Designing a nanobody against a Beauveria tetratricopeptide repeat protein

The target is a tetratricopeptide repeat protein from Beauveria: MPYFKMPAYFKKPDYRDWPEEQQLRWCDNQIQLIDAALEAEDYLTALHFCDVALERIGYWPRYSFYIKLLYIYKSRACRCLGRDAEAAVWYKRAKIEYDRENRGE

The starting nanobody, numbered sequentially along its chain, is: QVQLQESGGGLVQAGGSLRLSCAASGSSEGFDFMGWYRQAPGKLRELVAAIIDDEFILYADSVKGRFTISRDNAKNTVYLQMNSLKAEDTAVYYCNAWKLRPGGSGQYWGQGTQVTVSS

Co-folded model of the target and the binder:
Amino acid sequence: MPYFKMPAYFKKPDYRDWPEEQQLRWCDNQIQLIDAALEAEDYLTALHFCDVALERIGYWPRYSFYIKLLYIYKSRACRCLGRDAEAAVWYKRAKIEYDRENRGE
Amino acid sequence: QVQLQESGGGLVQAGGSLRLSCAASGSSEGFDFMGWYRQAPGKLRELVAAIIDDEFILYADSVKGRFTISRDNAKNTVYLQMNSLKAEDTAVYYCNAWKLRPGGSGQYWGQGTQVTVSS
């Protein structure tokens, strides 16, 4: 194969370098997967998809809409599992992010 | 049984406005989550706006500043005021509502209302 010198913009995982439109489309798809898990009352799967989404979003510009929604979904899934203390932690995190966005930070 | 009925969709010129309504019936209690999704042909369904626990009001970035979600708890009704409409807002809009219950949740969808924005 011909030798190809990788430009600097190819040195990271593809998803970290996705354009904003693709990042947001991926987020929408993840919300659909979580919605489906919640509808099926599969709260462990919903929590797993929330965690996958939060990890990946951490490499992108701060998308407060998705971050807040994922925290709220984690809180609700935890409550449905009877994990009330854990649910309260995620609810508090959602409130902190909501208040941060409303202050313009 | 619980039913969600959307209304207010239609054909509108770009720059125009529409107000969607979603009335919930068959439940004596309110919902913890009420919101609007939309799906354009060939695209995935996306969350547009939601009111959660009467505390969080969320908007997708694509509609923030143009759309306003509001709720009348006495009527179990949620509204979406859509201003400055664009061609890319063309989609079927679905009302979604759900309520947490011990051991599960009751999640409900409307049948959808078409919004078509012409140039």

Every structure and outcome here is a computed view of the interface, not a laboratory measurement.

Trial 1 makes two swaps in the binder, Asp53→Ser and Leu58→Asp, both in CDR2. Asp53 forms a salt bridge with target Arg76, and Leu58 rests against target Phe65, Lys68, Leu69 and Tyr98. The variant is predicted to bind far worse, and no reliable pose emerges. Placing a charge on a largely nonpolar patch is probably costly, though the lost salt bridge may also matter.

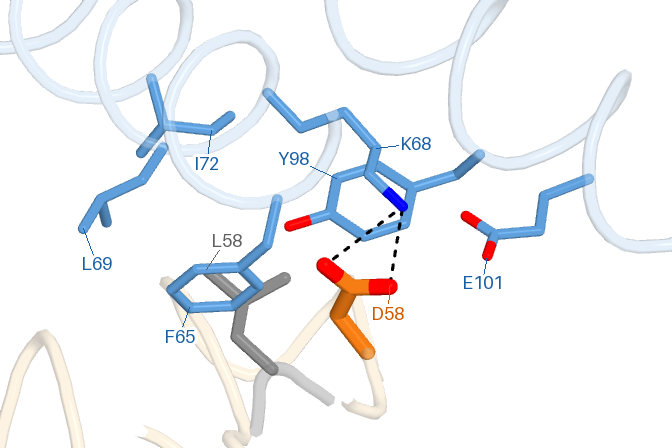
Leu58→Asp, with the old side chain gray, the new one orange, and target residues including Phe65, Lys68 and Leu69 blue. Dashes in these pictures mark polar contacts in a single prediction; the description keeps to bonds found in a majority of the models.

Trial 2 pairs Asp32→Ser in CDR1, where the backbone hydrogen-bonds to target Arg76, with Leu58→Gly on that same nonpolar patch. Predicted binding strength is far lower than for the starting design. The binder cannot be placed with confidence, perhaps because glycine leaves the patch uncovered.

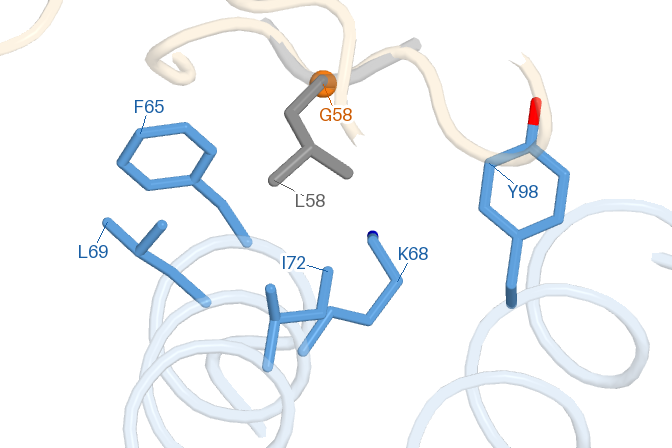
Leu58→Gly laid onto the earlier pose, beside target Phe65, Leu69 and Ile72.

Trial 3 combines Glu55→Gln with Leu58→Tyr. Glu55, also in CDR2, hydrogen-bonds to target Tyr91 and pairs with target Lys95. The computed verdict is far worse, again without a dependable pose. Tyrosine may be too bulky for leucine's place, while glutamine gives up a charge pair.

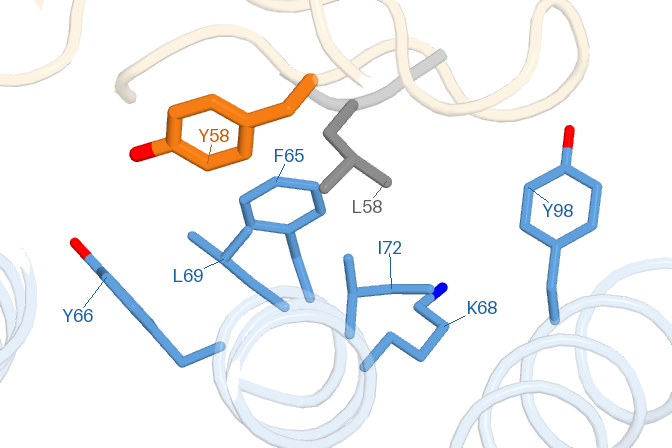
Leu58→Tyr beside target Phe65, Tyr66 and Leu69.

Trial 4 tries Asp32→Tyr, by target Arg76, and Tyr59→Phe, at a CDR2 position that grazes target Phe65. The swaps are expected to leave the binder less able to bind. Tyr32 lies against target Tyr91, and Phe59 stays peripheral. Lost backbone hydrogen bonds to target Arg76 and Tyr98 may outweigh the new contacts.

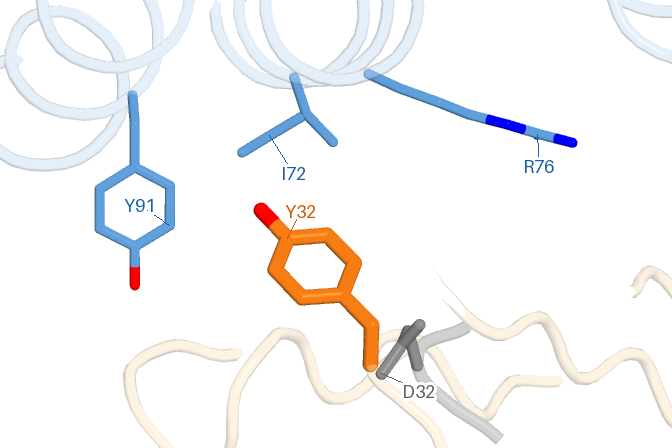
Asp32→Tyr with target Ile72, Arg76 and Tyr91.

Trial 5 makes Asp32→Val and, in CDR3, Ser105→Arg. The old residues hydrogen-bond through their backbones to target Arg76 and Tyr43, respectively. The prediction classes the pair as strongly affinity-reducing. Val32 finds no lasting partner and Arg105 only brushes target Glu41, so two polar anchors seem to go unreplaced.

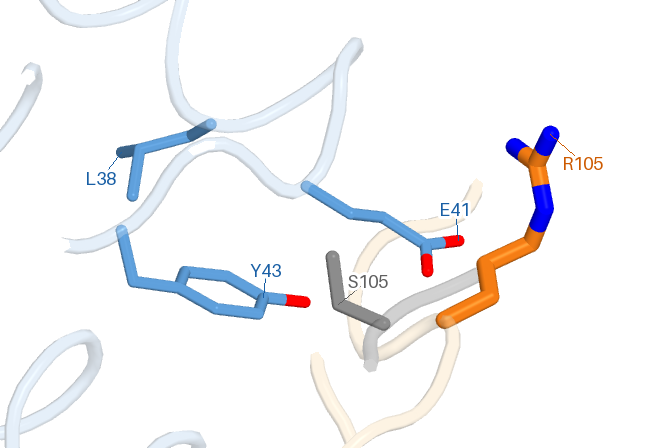
Ser105→Arg with target Leu38, Glu41 and Tyr43.

Trial 6 combines Phe56→Tyr with the peripheral Tyr59→Val. Phe56, in CDR2, nestles among target Ile72, Tyr91, Ala94, Lys95 and Tyr98. This binder is expected to bind less avidly than the starting design. The pose shifts, and of those partners Tyr56 keeps only Lys95 and Tyr98, suggesting that the pocket has little room for a hydroxyl.

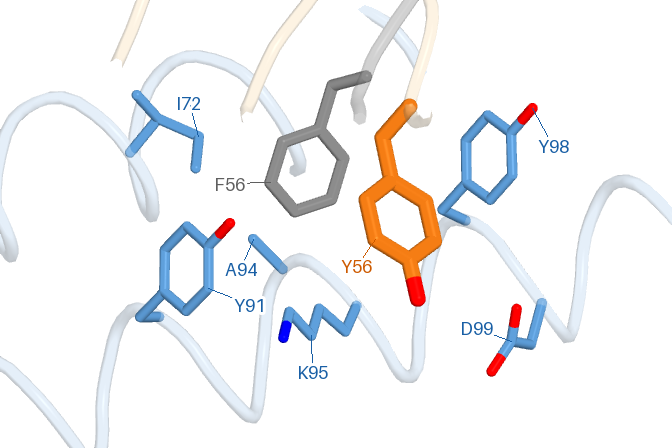
Phe56→Tyr with target Ile72, Tyr91, Lys95 and Tyr98.

Trial 7 changes CDR3 with Trp98→Tyr and Leu100→Phe. Trp98 contacts target Leu38 and Tyr73, and Leu100 leans on target Arg76. The variant is predicted to bind better, so both swaps carry forward. Binder Tyr98 now meets target Arg76, Phe100 reaches target Arg79 and Cys80, and binder Gln107 gains hydrogen bonds to target Glu39 and Arg76. Broader coverage of this arginine-bearing helix may explain the gain.

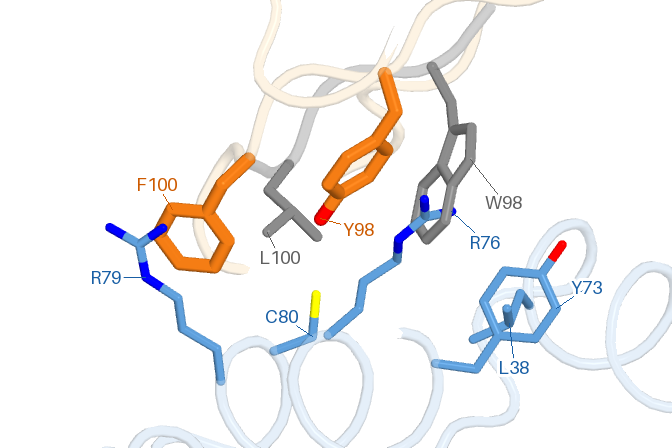
Trp98→Tyr and Leu100→Phe with target Tyr73, Arg76, Arg79 and Cys80.

Trial 8 applies Phe56→Ala, in the pocket by target Tyr91, and Gln107→Tyr, at the CDR3 residue bonding to target Glu39 and Arg76. Modelled binding strength falls far below that of the best design so far, and no trustworthy pose results. Alanine probably leaves the pocket empty, and tyrosine may not reproduce glutamine's bonds.

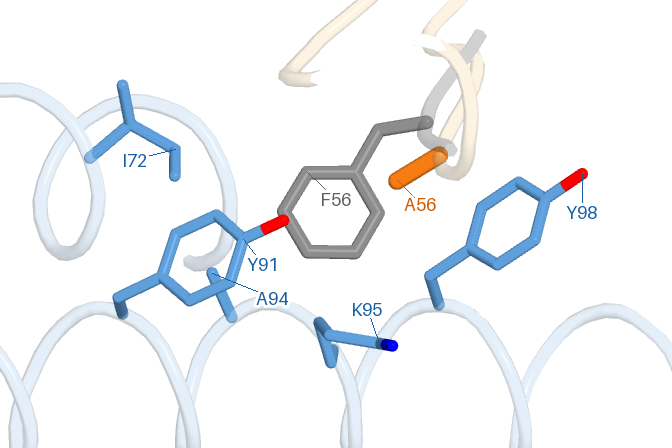
Phe56→Ala with target Ile72, Tyr91 and Ala94.

Trial 9 makes Leu58→Asp and Tyr98→Trp in the binder. The leucine touches target Phe65, Lys68 and Leu69, and the tyrosine touches target Arg76. The computed call is far worse, with the binder's placement uncertain. Since the starting design accommodates Trp98, the aspartate is the likelier cause.

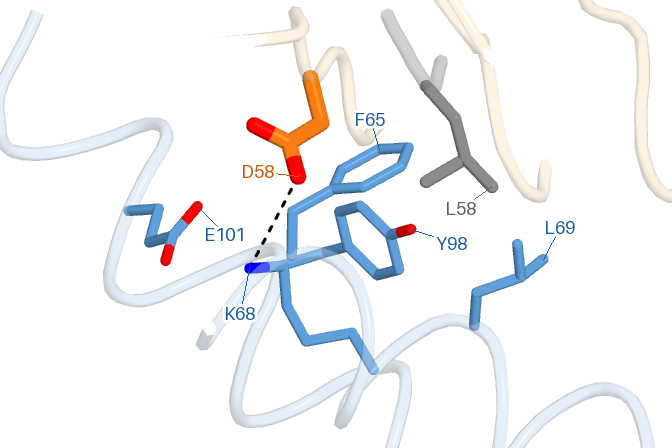
Leu58→Asp with target Phe65, Lys68, Leu69 and Glu101.

Trial 10 pairs Phe56→Tyr, in the pocket, with Tyr98→Arg, where the binder meets target Arg76. The binder is predicted to be far less able to bind, and it has no convincing pose. The hydroxyl may again fit poorly, but there are no reliable contacts by which to judge the arginine.

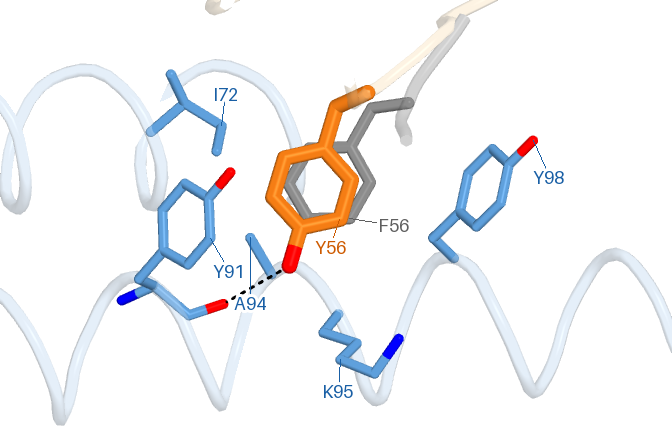
Phe56→Tyr with target Tyr91, Ala94 and Lys95.

Trial 11 makes Asp53→Met and Phe56→Ile. In the best design so far, Asp53 touches and hydrogen-bonds to target Tyr91, while Phe56 fills the neighboring pocket. The pair is predicted to be affinity-enhancing, and both swaps are kept. Met53 lies against target Tyr91, and Ile56 retains the pocket contacts except target Ile72. A new backbone hydrogen bond between binder Gly103 and target Cys80 suggests that the loops settle more comfortably.

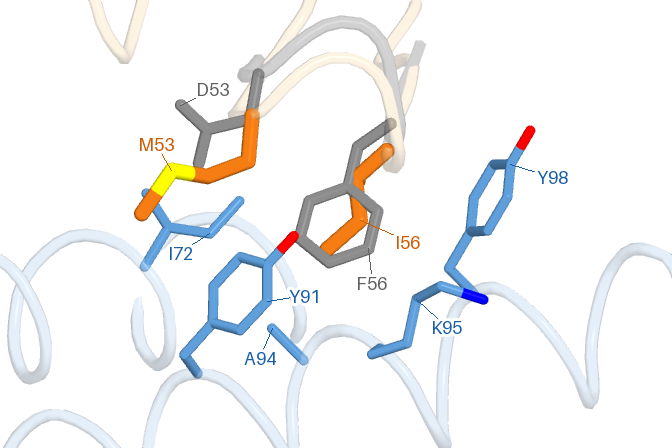
Phe56→Ile and Asp53→Met with target Ile72, Tyr91 and Lys95.

Trial 12 combines Ile52→Val in CDR2, Met53→Asp and Tyr98→Lys. The old residues contact target Ile72, Tyr91 and Arg76, respectively. This binder is expected to bind more avidly than the best design so far, and all three swaps carry forward. Val52 still touches target Ile72, Lys98 lies along target Tyr73, and Asp53 regains its salt bridge with target Arg76. Binder Asp32 also pairs with target Arg76 and Arg79, so better charge matching is a plausible reason.

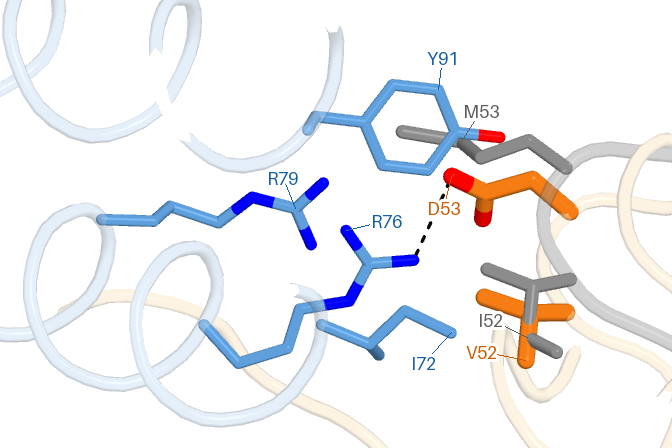
Ile52→Val and Met53→Asp with target Ile72, Arg76, Arg79 and Tyr91.

Trial 13 puts Pro102→Gly and Ser105→Gly into CDR3. Pro102 rests on target Arg79, and Ser105 hydrogen-bonds to target Tyr43. The variant is predicted to bind worse. Gly102 holds no stable contact, the Gly105 backbone bonds to target Arg76, and binder Asp32 loses both salt bridges. Two extra glycines may make the loop too flexible.

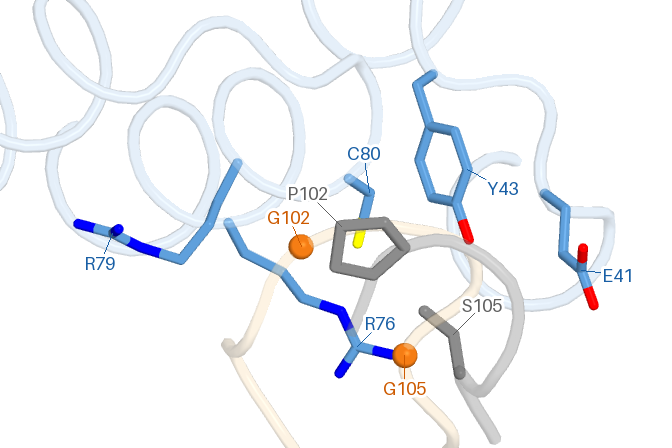
Ser105→Gly and Pro102→Gly with target Tyr43, Arg76 and Arg79.

Trial 14 tries Val52→Ile and Pro102→Tyr, at residues touching target Ile72 and Arg79, respectively. Predicted binding strength is about level with the best design so far, which stays unchanged. Ile52 keeps the same partner, while Tyr102 reaches target Leu81 and Gly82, apparently trading one contact for others of similar worth.

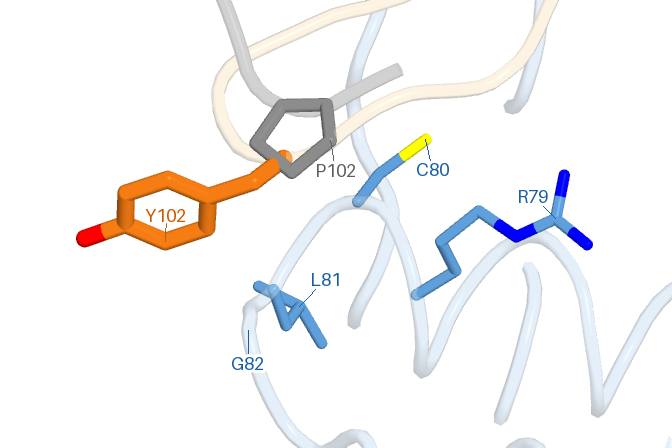
Pro102→Tyr with target Arg79, Cys80, Leu81 and Gly82.

Trial 15 makes Ile56→Phe and Gln107→Asn. Ile56 by now touches all five pocket residues, while Gln107 bonds to the backbone of target Asp35 and rests on target Glu39. The computed verdict is worse. Phe56 keeps the same partners, but Asn107 loses the hydrogen bond, perhaps because it is one carbon shorter. Neither swap can be blamed alone.

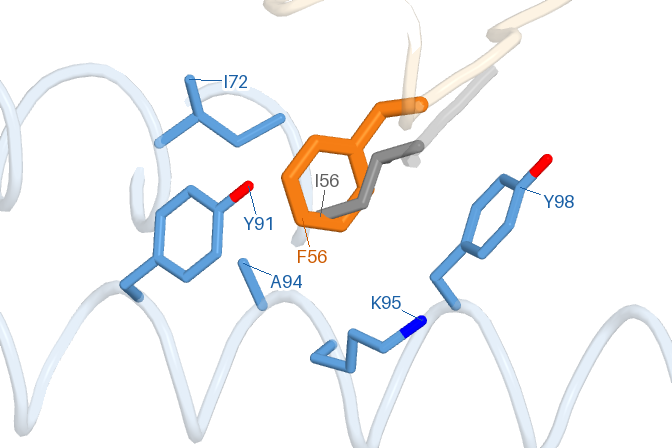
Ile56→Phe with target Ile72, Tyr91, Ala94, Lys95 and Tyr98.

Trial 16 pairs Phe100→Ile with Pro102→Gln. Phe100 contacts target Leu38, Arg76 and Cys80, and both old residues engage target Arg79. The swaps are expected to leave the binder less able to bind. Ile100 sits against target Ile72, Arg76 and Tyr91, Gln102 merely skims target Arg79, and binder Asp32 loses its salt bridges. The rearranged loop probably disturbs the charge pairing.

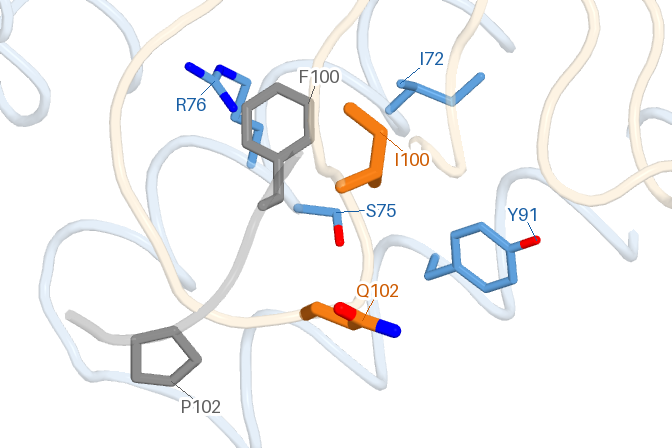
Phe100→Ile and Pro102→Gln, with the old binder laid onto the new pose, beside target Ile72, Arg76 and Tyr91.

Trial 17 combines Ile56→Tyr, in the pocket, with Leu58→Asp, where leucine covers target Phe65, Lys68, Leu69 and Ile72. This binder is predicted to bind far less avidly. Tyr56 loses target Ile72 and Ala94. Asp58 gains a salt bridge to target Lys68 and a hydrogen bond to target Tyr98, but sits near the like charge of target Glu101. These polar gains apparently cannot replace nonpolar packing.

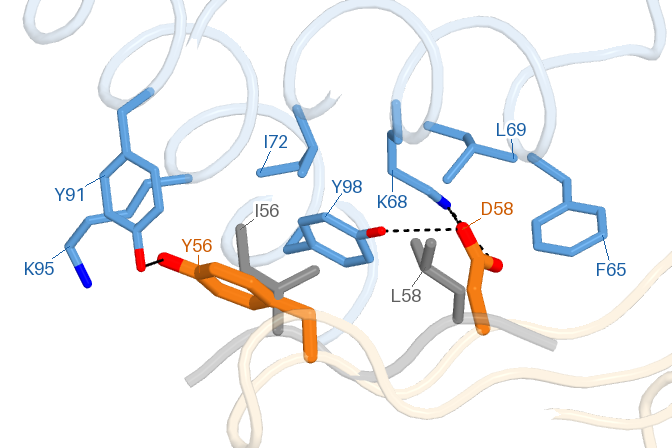
Ile56→Tyr and Leu58→Asp with target Phe65, Lys68, Tyr91 and Tyr98.

The best design overall comes from trial 12 and is predicted to bind far better than the start. It carries Ile52→Val, Phe56→Ile, Trp98→Lys and Leu100→Phe: QVQLQESGGGLVQAGGSLRLSCAASGSSEGFDFMGWYRQAPGKLRELVAAIVDDEIILYADSVKGRFTISRDNAKNTVYLQMNSLKAEDTAVYYCNAKKFRPGGSGQYWGQGTQVTVSS

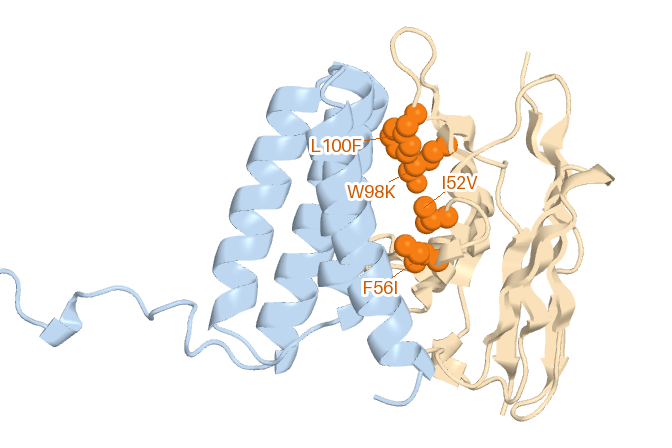
The final complex, with the target pale blue, the binder pale orange, and side chains that differ from the start as orange spheres.

Against this target, the predictions favor a nonpolar CDR2 core: leucine at 58 over target Phe65 and Leu69, isoleucine at 56 in the pocket by target Tyr91, and valine or isoleucine at 52 against target Ile72. Beside that core, they favor aspartates at 32 and 53 facing the target's Arg76 and Arg79 patch. In CDR3, they favor Phe100 over target Arg76 and Cys80, Lys98 along target Tyr73, and hydrogen bonds from Ser105 and Gln107.

The predictions most consistently disfavor replacing binder Leu58, whether with aspartate, glycine or tyrosine. They also disfavor variants with tyrosine or alanine at 56, without Asp32, or with extra glycines in CDR3. Because every trial changes several residues, these preferences for single positions remain inferences.